The target is the excreted virulence factor EspC (Type VII ESX diderm) from Pseudonocardiaceae.

Target sequence: MSLDELHRLLAAVHSGMADARAHFDRARGLLQESRRAIVDAQAQAQPWLPPQLANAFDQLDTQTGRLDNADELLNRYEARL

Starting minibinder: MEEIEEELIEELRELRKEIVEIISILTDLIKELSNSKSPNANPGKIRKAIAAIQEVIASLKEALKDLDELD

The predicted pose of the binder on its target:
């Protein structure tokens, strides 16, 4: 594999990871919108939220961290070239 | 160097697996909201919440496609 081919591969990985991160950001914003709609639907002083909603937020945050770790690994690999 | 590549590949594989799990959680959430019999809740606003969750699922499926292309 030539150095030029390696650079193109790494750029493609960076681009794909950035696109995935953008979808995570969008997903989190939409999930916040859904939470607001569920609360608004109840119109009560003590609205109930399904536990699956909190679980989904937690998982999104955890997987965002995993994506950050992957990006750091990629940067470390590139620094050693 | 193969160790960093292997670690990166494993992180991305785990990420794809966990995205599938999040989609499963959101699917269960939609079922919960759709099957609720206890309607202190406005049905129109519940449908709006379900629609937003469906959009979350769609966005996560796009992320899966992006990650699948990295293989």
């Amino acid at each position: 594999m030539s150095l030029d081919e390696l650079h193109r591969l790494l750029a493609a990985v960076h681009s794909g990871m950035a696109d995935a991160r953008a979808h995570f950001d969008r997903a989190r914003g939409l999930l916040q919108e859904s939470r607001r709609a569920i609360v608004d639907a109840q119109a009560q002083a003590q609205p109930w939220l399904p536990p699956q909603l909190a679980n989904a937020f937690d998982q999104l945050d955890t997987q965002t961290g995993r994506l950050d770790n992957a990006d750091e690994l990629l940067n470390r690999y590139e620094a050693r070239l | 160097m193969e160790e960093i590549e292997e670690e990166l590949i494993e992180e991305l594989r785990e990420l794809r697996k966990e995205i599938v799990e999040i989609i499963s959680i959101l699917t269960d959430l939609i079922k919960e909201l759709s099957n609720s019999k206890s309607p202190n809740a406005n049905p129109g606003k519940i449908r709006k919440a379900i629609a937003a969750i469906q959009e979350v699922i769609a966005s996560l499926k796009e992320a899966l496609k992006d990650l699948d292309e990295l293989d």

All structures and outcomes here come from comparing computer predictions, and none was measured.

The first variant, A52S with S59T, performed about the same as the starting design in silico. Serine sat against the target's S34 just as alanine had. Threonine exchanged a hydrogen bond to the backbone of the target's H23 for one to R26, perhaps an even trade. The starting design remained the current lead.

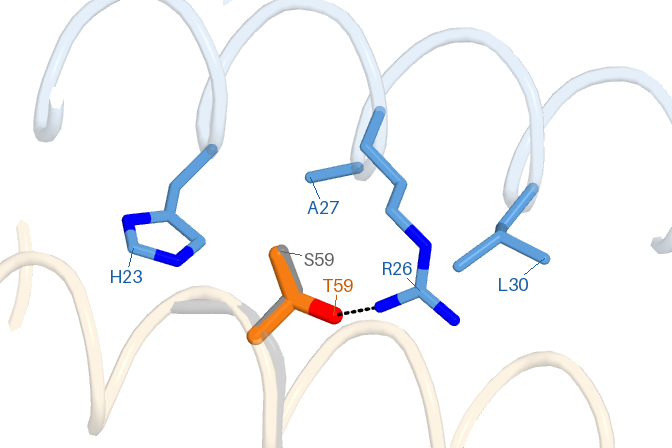
S59T beside the target's H23, R26 and A27, with the old side chain in gray, the new one in orange and target residues in blue. The close-ups each come from a single predicted structure, whose polar contacts are dashed; the description keeps to bonds found in a majority of the models.

Pairing E11H with E14Q brought a predicted loss. The binder's E11 had formed a salt bridge with the target's R66 and a hydrogen bond to N69, whereas histidine only leaned on L73. The new glutamine also gave up most of its contact with R66. Removing two acids from around a positive arginine probably explains the setback.

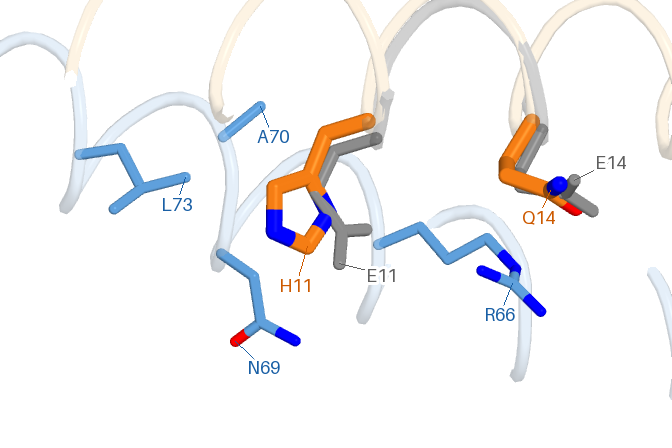
E11H and E14Q near the target's R66, N69 and L73.

A variant carrying L15N and D66E underperformed the current lead in silico. The binder's L15 had nestled among the target's F24, Q63, R66 and L67, but polar asparagine reached only Q63. At binder position 66, glutamate stayed close to the target's similarly charged D19 and lost a hydrogen bond to H23. Either edit could have contributed.

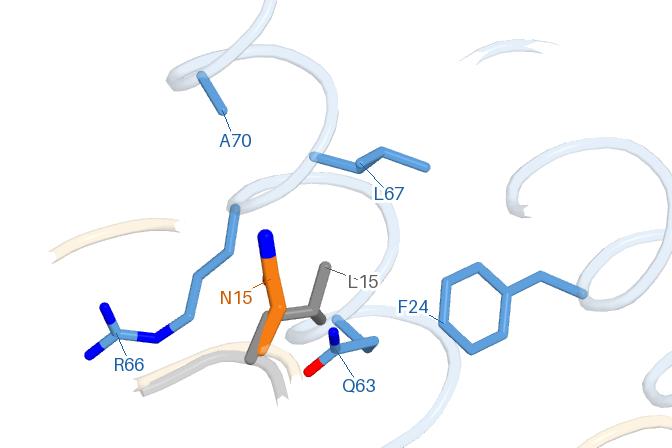
L15N among the target's F24, Q63, R66 and L67.

V56M together with L67D also gave a predicted loss. Methionine touched the same target residues as valine: A27, L30 and L31. Aspartate, however, abandoned leucine's packing against the target's A20 and only grazed G16. A charge on that nonpolar patch is a plausible culprit, though the edits were not tested separately.

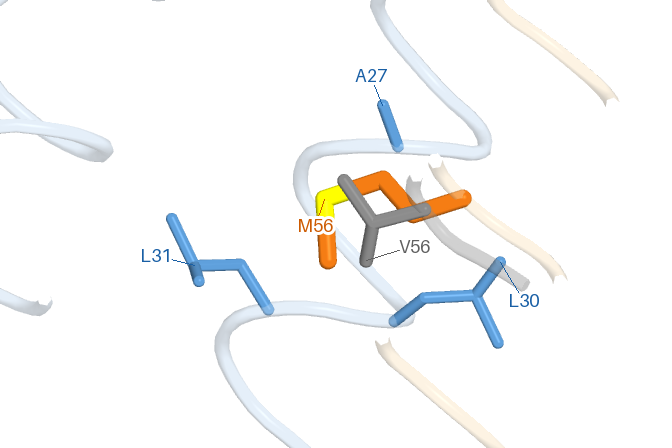
V56M facing the target's A27, L30 and L31.

The single edit L60N produced a large predicted gain. Leucine, on the binder's second helix, had rested against the target's F24 and A27, while asparagine hydrogen bonded to Q63 instead. On the first helix, the binder's E18 gained a salt bridge to the target's R66 and a backbone hydrogen bond with Q59, so the benefit may have spread beyond the edited site. This variant became the current lead.

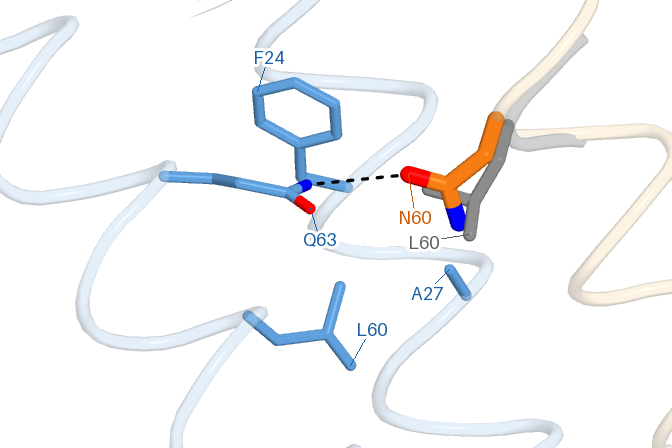
The binder's L60N edit with the target's F24, A27 and Q63.

With L33W, the design underperformed the current lead in silico by a wide margin. Tryptophan kept the contact with the target's I38 and added P50. Elsewhere on the first helix, though, the binder's I25 and L29 lost some packing, and E18 lost its hydrogen bond to the target's Q59. The bulky ring may have nudged the helix out of place.

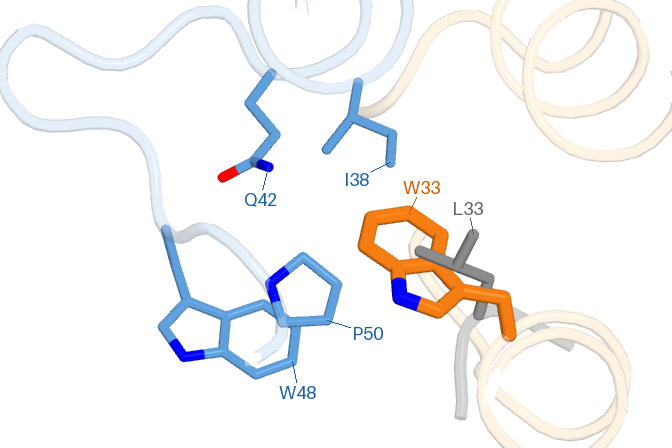
L33W near the target's I38, W48 and P50.

Combining I4V and E21L left the prediction essentially unchanged, and neither was kept. Near the binder's N-terminus, the smaller valine held on to the target's Y77 but let go of R76 and R80. Leucine lay against the target's Q59 as glutamate had. Both positions appeared to have some latitude.

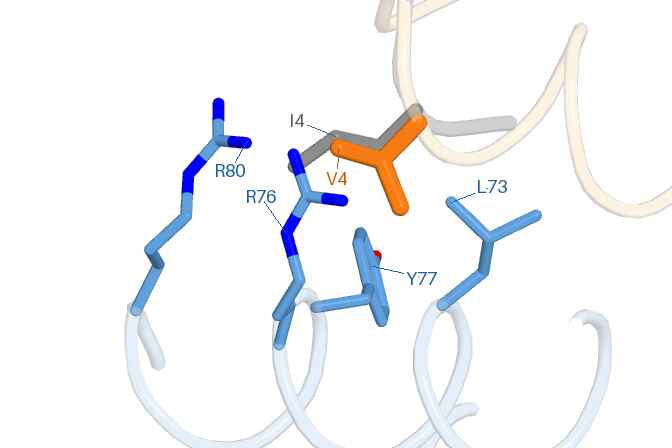
I4V alongside the target's R76, Y77 and R80.

The triple variant S36F, I53D and V56T outperformed the current lead in silico and replaced it. In the binder's loop, serine had only brushed the target's W48, whereas phenylalanine packed against both W48 and Q42. Aspartate turned a packing contact with the target's S34 into a hydrogen bond, and threonine retained A27 and L31 while losing L30. An aromatic partner for tryptophan and a polar one for serine both make chemical sense, but no single edit can take the credit.

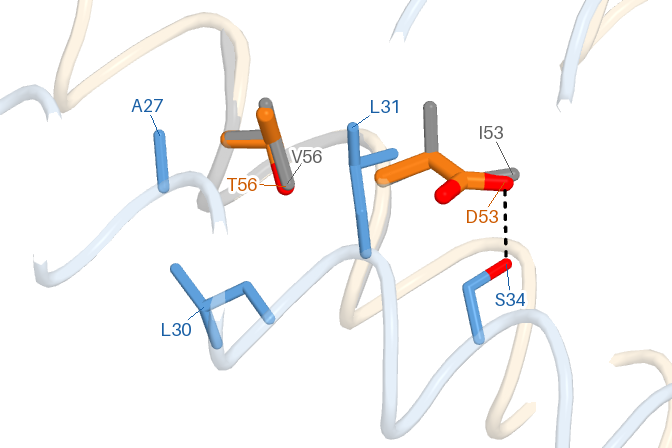
V56T and I53D opposite the target's A27, L31 and S34.

E7L, E11D and E21A together came out level with the current lead in silico, so it stayed in place. Leucine preserved the contact with the target's L73, while alanine nearly lost touch with Q59. Aspartate maintained the salt bridge to the target's R66 and added hydrogen bonds to N69 and the backbone of A70. Set beside the earlier histidine, this suggests that charge matters more than length at binder position 11.

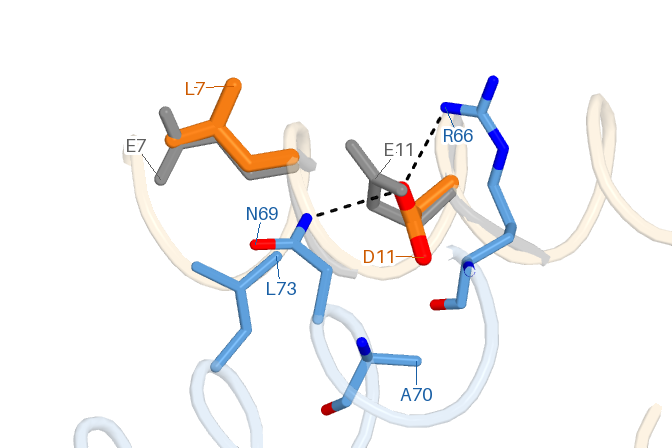
E11D and E7L with the target's R66, N69, A70 and L73.

Next came E18A, F36Y and E55K, for a predicted loss. Alanine could not replace glutamate's salt bridge to the target's R66, and the hydrogen bond with Q59 went too. Tyrosine kept the target's W48 but not Q42, and lysine broke a salt bridge to R26. All three edits shed contacts, leaving their shares of the cost uncertain.

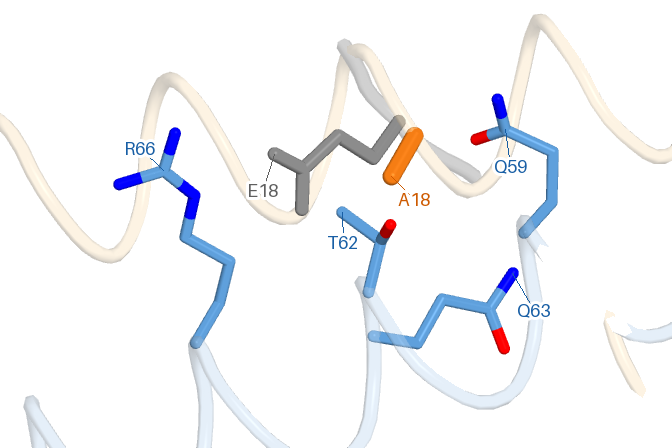
E18A beside the target's Q59, T62 and R66.

L12I made no appreciable difference in silico and was not carried forward. Leucine and isoleucine each just skimmed the target's A70, so this conservative edit on the first helix probably had little to alter.

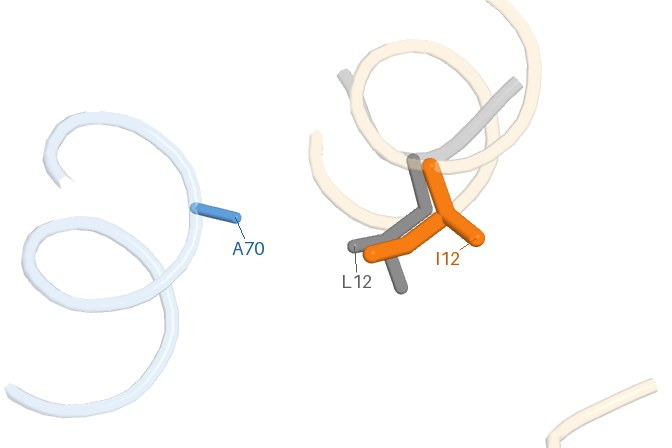
L12I next to the target's A70.

A variant with N40E and E55Y suffered a large predicted loss. The binder adopted a different pose, in which neither new residue held a consistent contact. Previously, its loop residue N40 had grazed the target's A41, and E55 had paired with the target's R26 while resting on L30. With the whole binder repositioned, these local contacts cannot identify the cause.

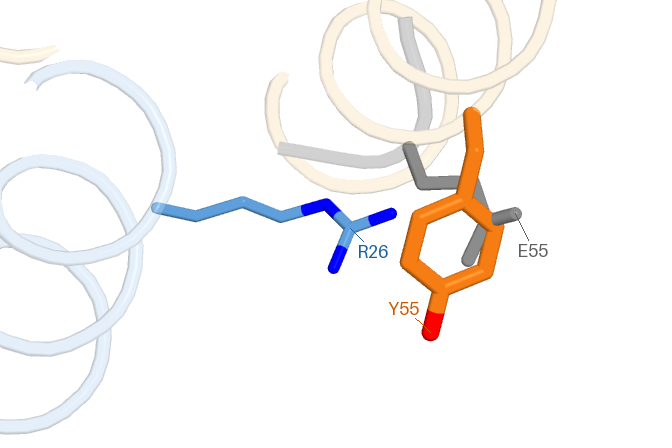
E55Y and the target's R26, with the old binder overlaid on the new pose.

I19L plus L70D underperformed severely in silico. The binder could no longer be placed reliably on the target. In the current lead, I19 had touched the target's F24, and L70 the target's V13. Reshaping one hydrophobic contact or putting a charge into the other may have been responsible.

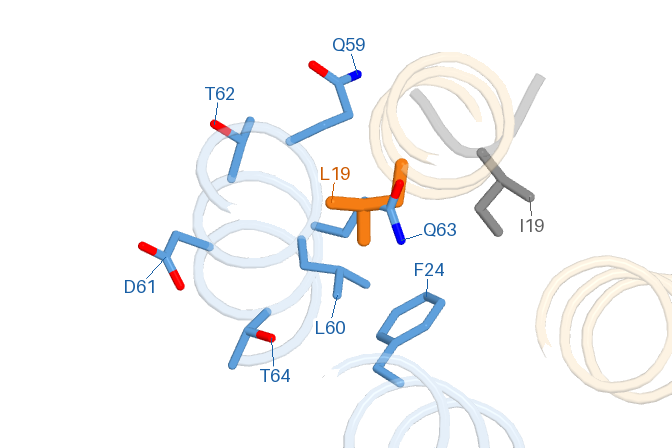
I19L near the target's F24, L60 and Q63, with the variant overlaid on the earlier pose.

On its own, R16M caused a steep predicted loss, and the binder's placement was again uncertain. The contacts do not explain this, since the binder's R16 had no stable partner on the target. The arginine might instead support the binder's own fold.

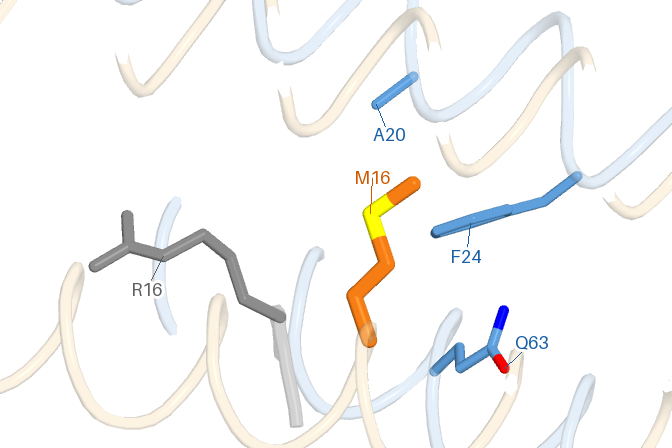
R16M with the target's A20, F24 and Q63, superimposed on the earlier pose.

The combination of L12M, A49D and E55R fell far below the current lead in silico, yielding no dependable arrangement of the complex. The binder's L12 had been peripheral, but A49 had sat against the target's S34 and I38, where aspartate may not fit. Arginine at binder position 55 would also have faced the target's positive R26. Both explanations remain conjecture.

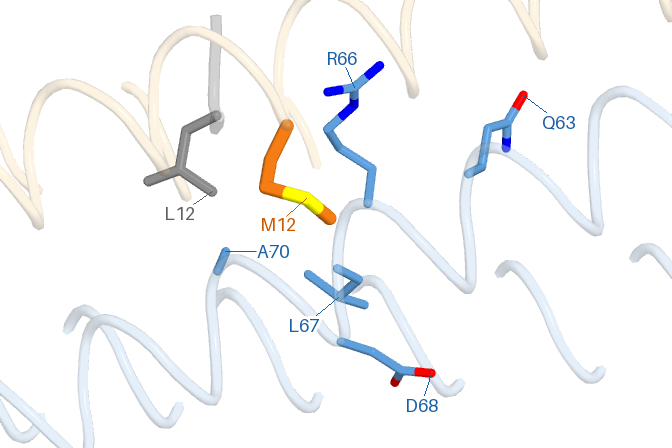
L12M near the target's R66, L67 and A70, shown in the earlier design's pose.

E55Q with D66T delivered a predicted gain, and both edits were kept. Glutamine stayed against the target's L30 without the salt bridge to R26, so losing that bridge alone seems unlikely to explain the earlier setbacks. Threonine gave up a hydrogen bond to the target's H23, but removed a negative charge beside D19 and settled against G16, as did the binder's L70. Relief of repulsion is a reasonable reading, although neither edit was isolated.

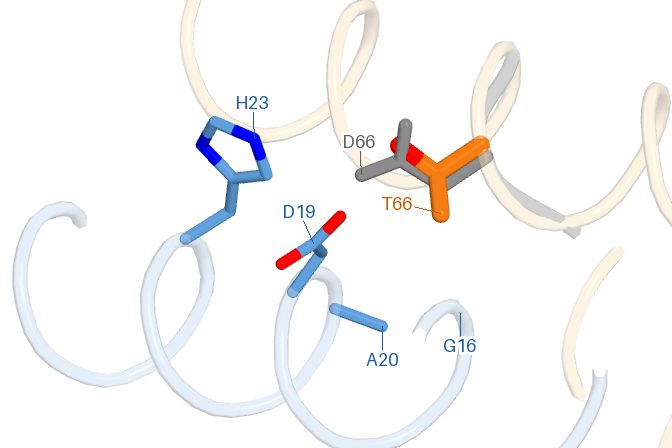
D66T among the target's G16, D19, A20 and H23.

The best design overall carried S36F, I53D, E55Q, V56T, L60N and D66T. It far outperformed the starting design in silico, and its interface was predicted with confidence.

Final sequence: MEEIEEELIEELRELRKEIVEIISILTDLIKELSNFKSPNANPGKIRKAIAADQQTIASNKEALKTLDELD

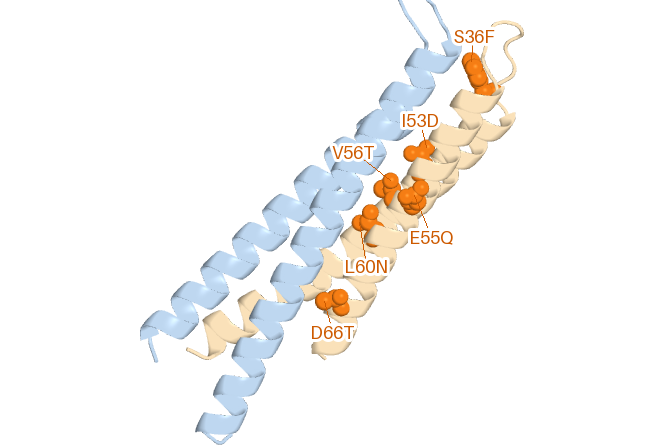
The final complex, with the target in pale blue, the binder in pale orange and the side chains that differ from the start as orange spheres.

For this target, the predictions favor two helices with a largely hydrophobic contact face. The binder's L8, L15, I19 and I22 cover the target's L73, L67, F24 and L60, while the binder's L67 and L70 meet the target's A20 and V13. Acids at binder positions 11 and 18 suit the target's R66. The clearest single preference is for asparagine at binder position 60, within hydrogen bonding reach of the target's Q63.

Grouped edits give more tentative support to phenylalanine at binder position 36 beside the target's W48, aspartate at 53 facing the target's S34, and neutral polar side chains at 55, 56 and 66, the last near the target's acidic D19. Within the binder, the predictions argue against tryptophan at 33 and methionine in place of R16. With less certainty, they also favor keeping the acids at 11 and 18, keeping position 15 hydrophobic, and avoiding aspartate at 49, 67 and 70.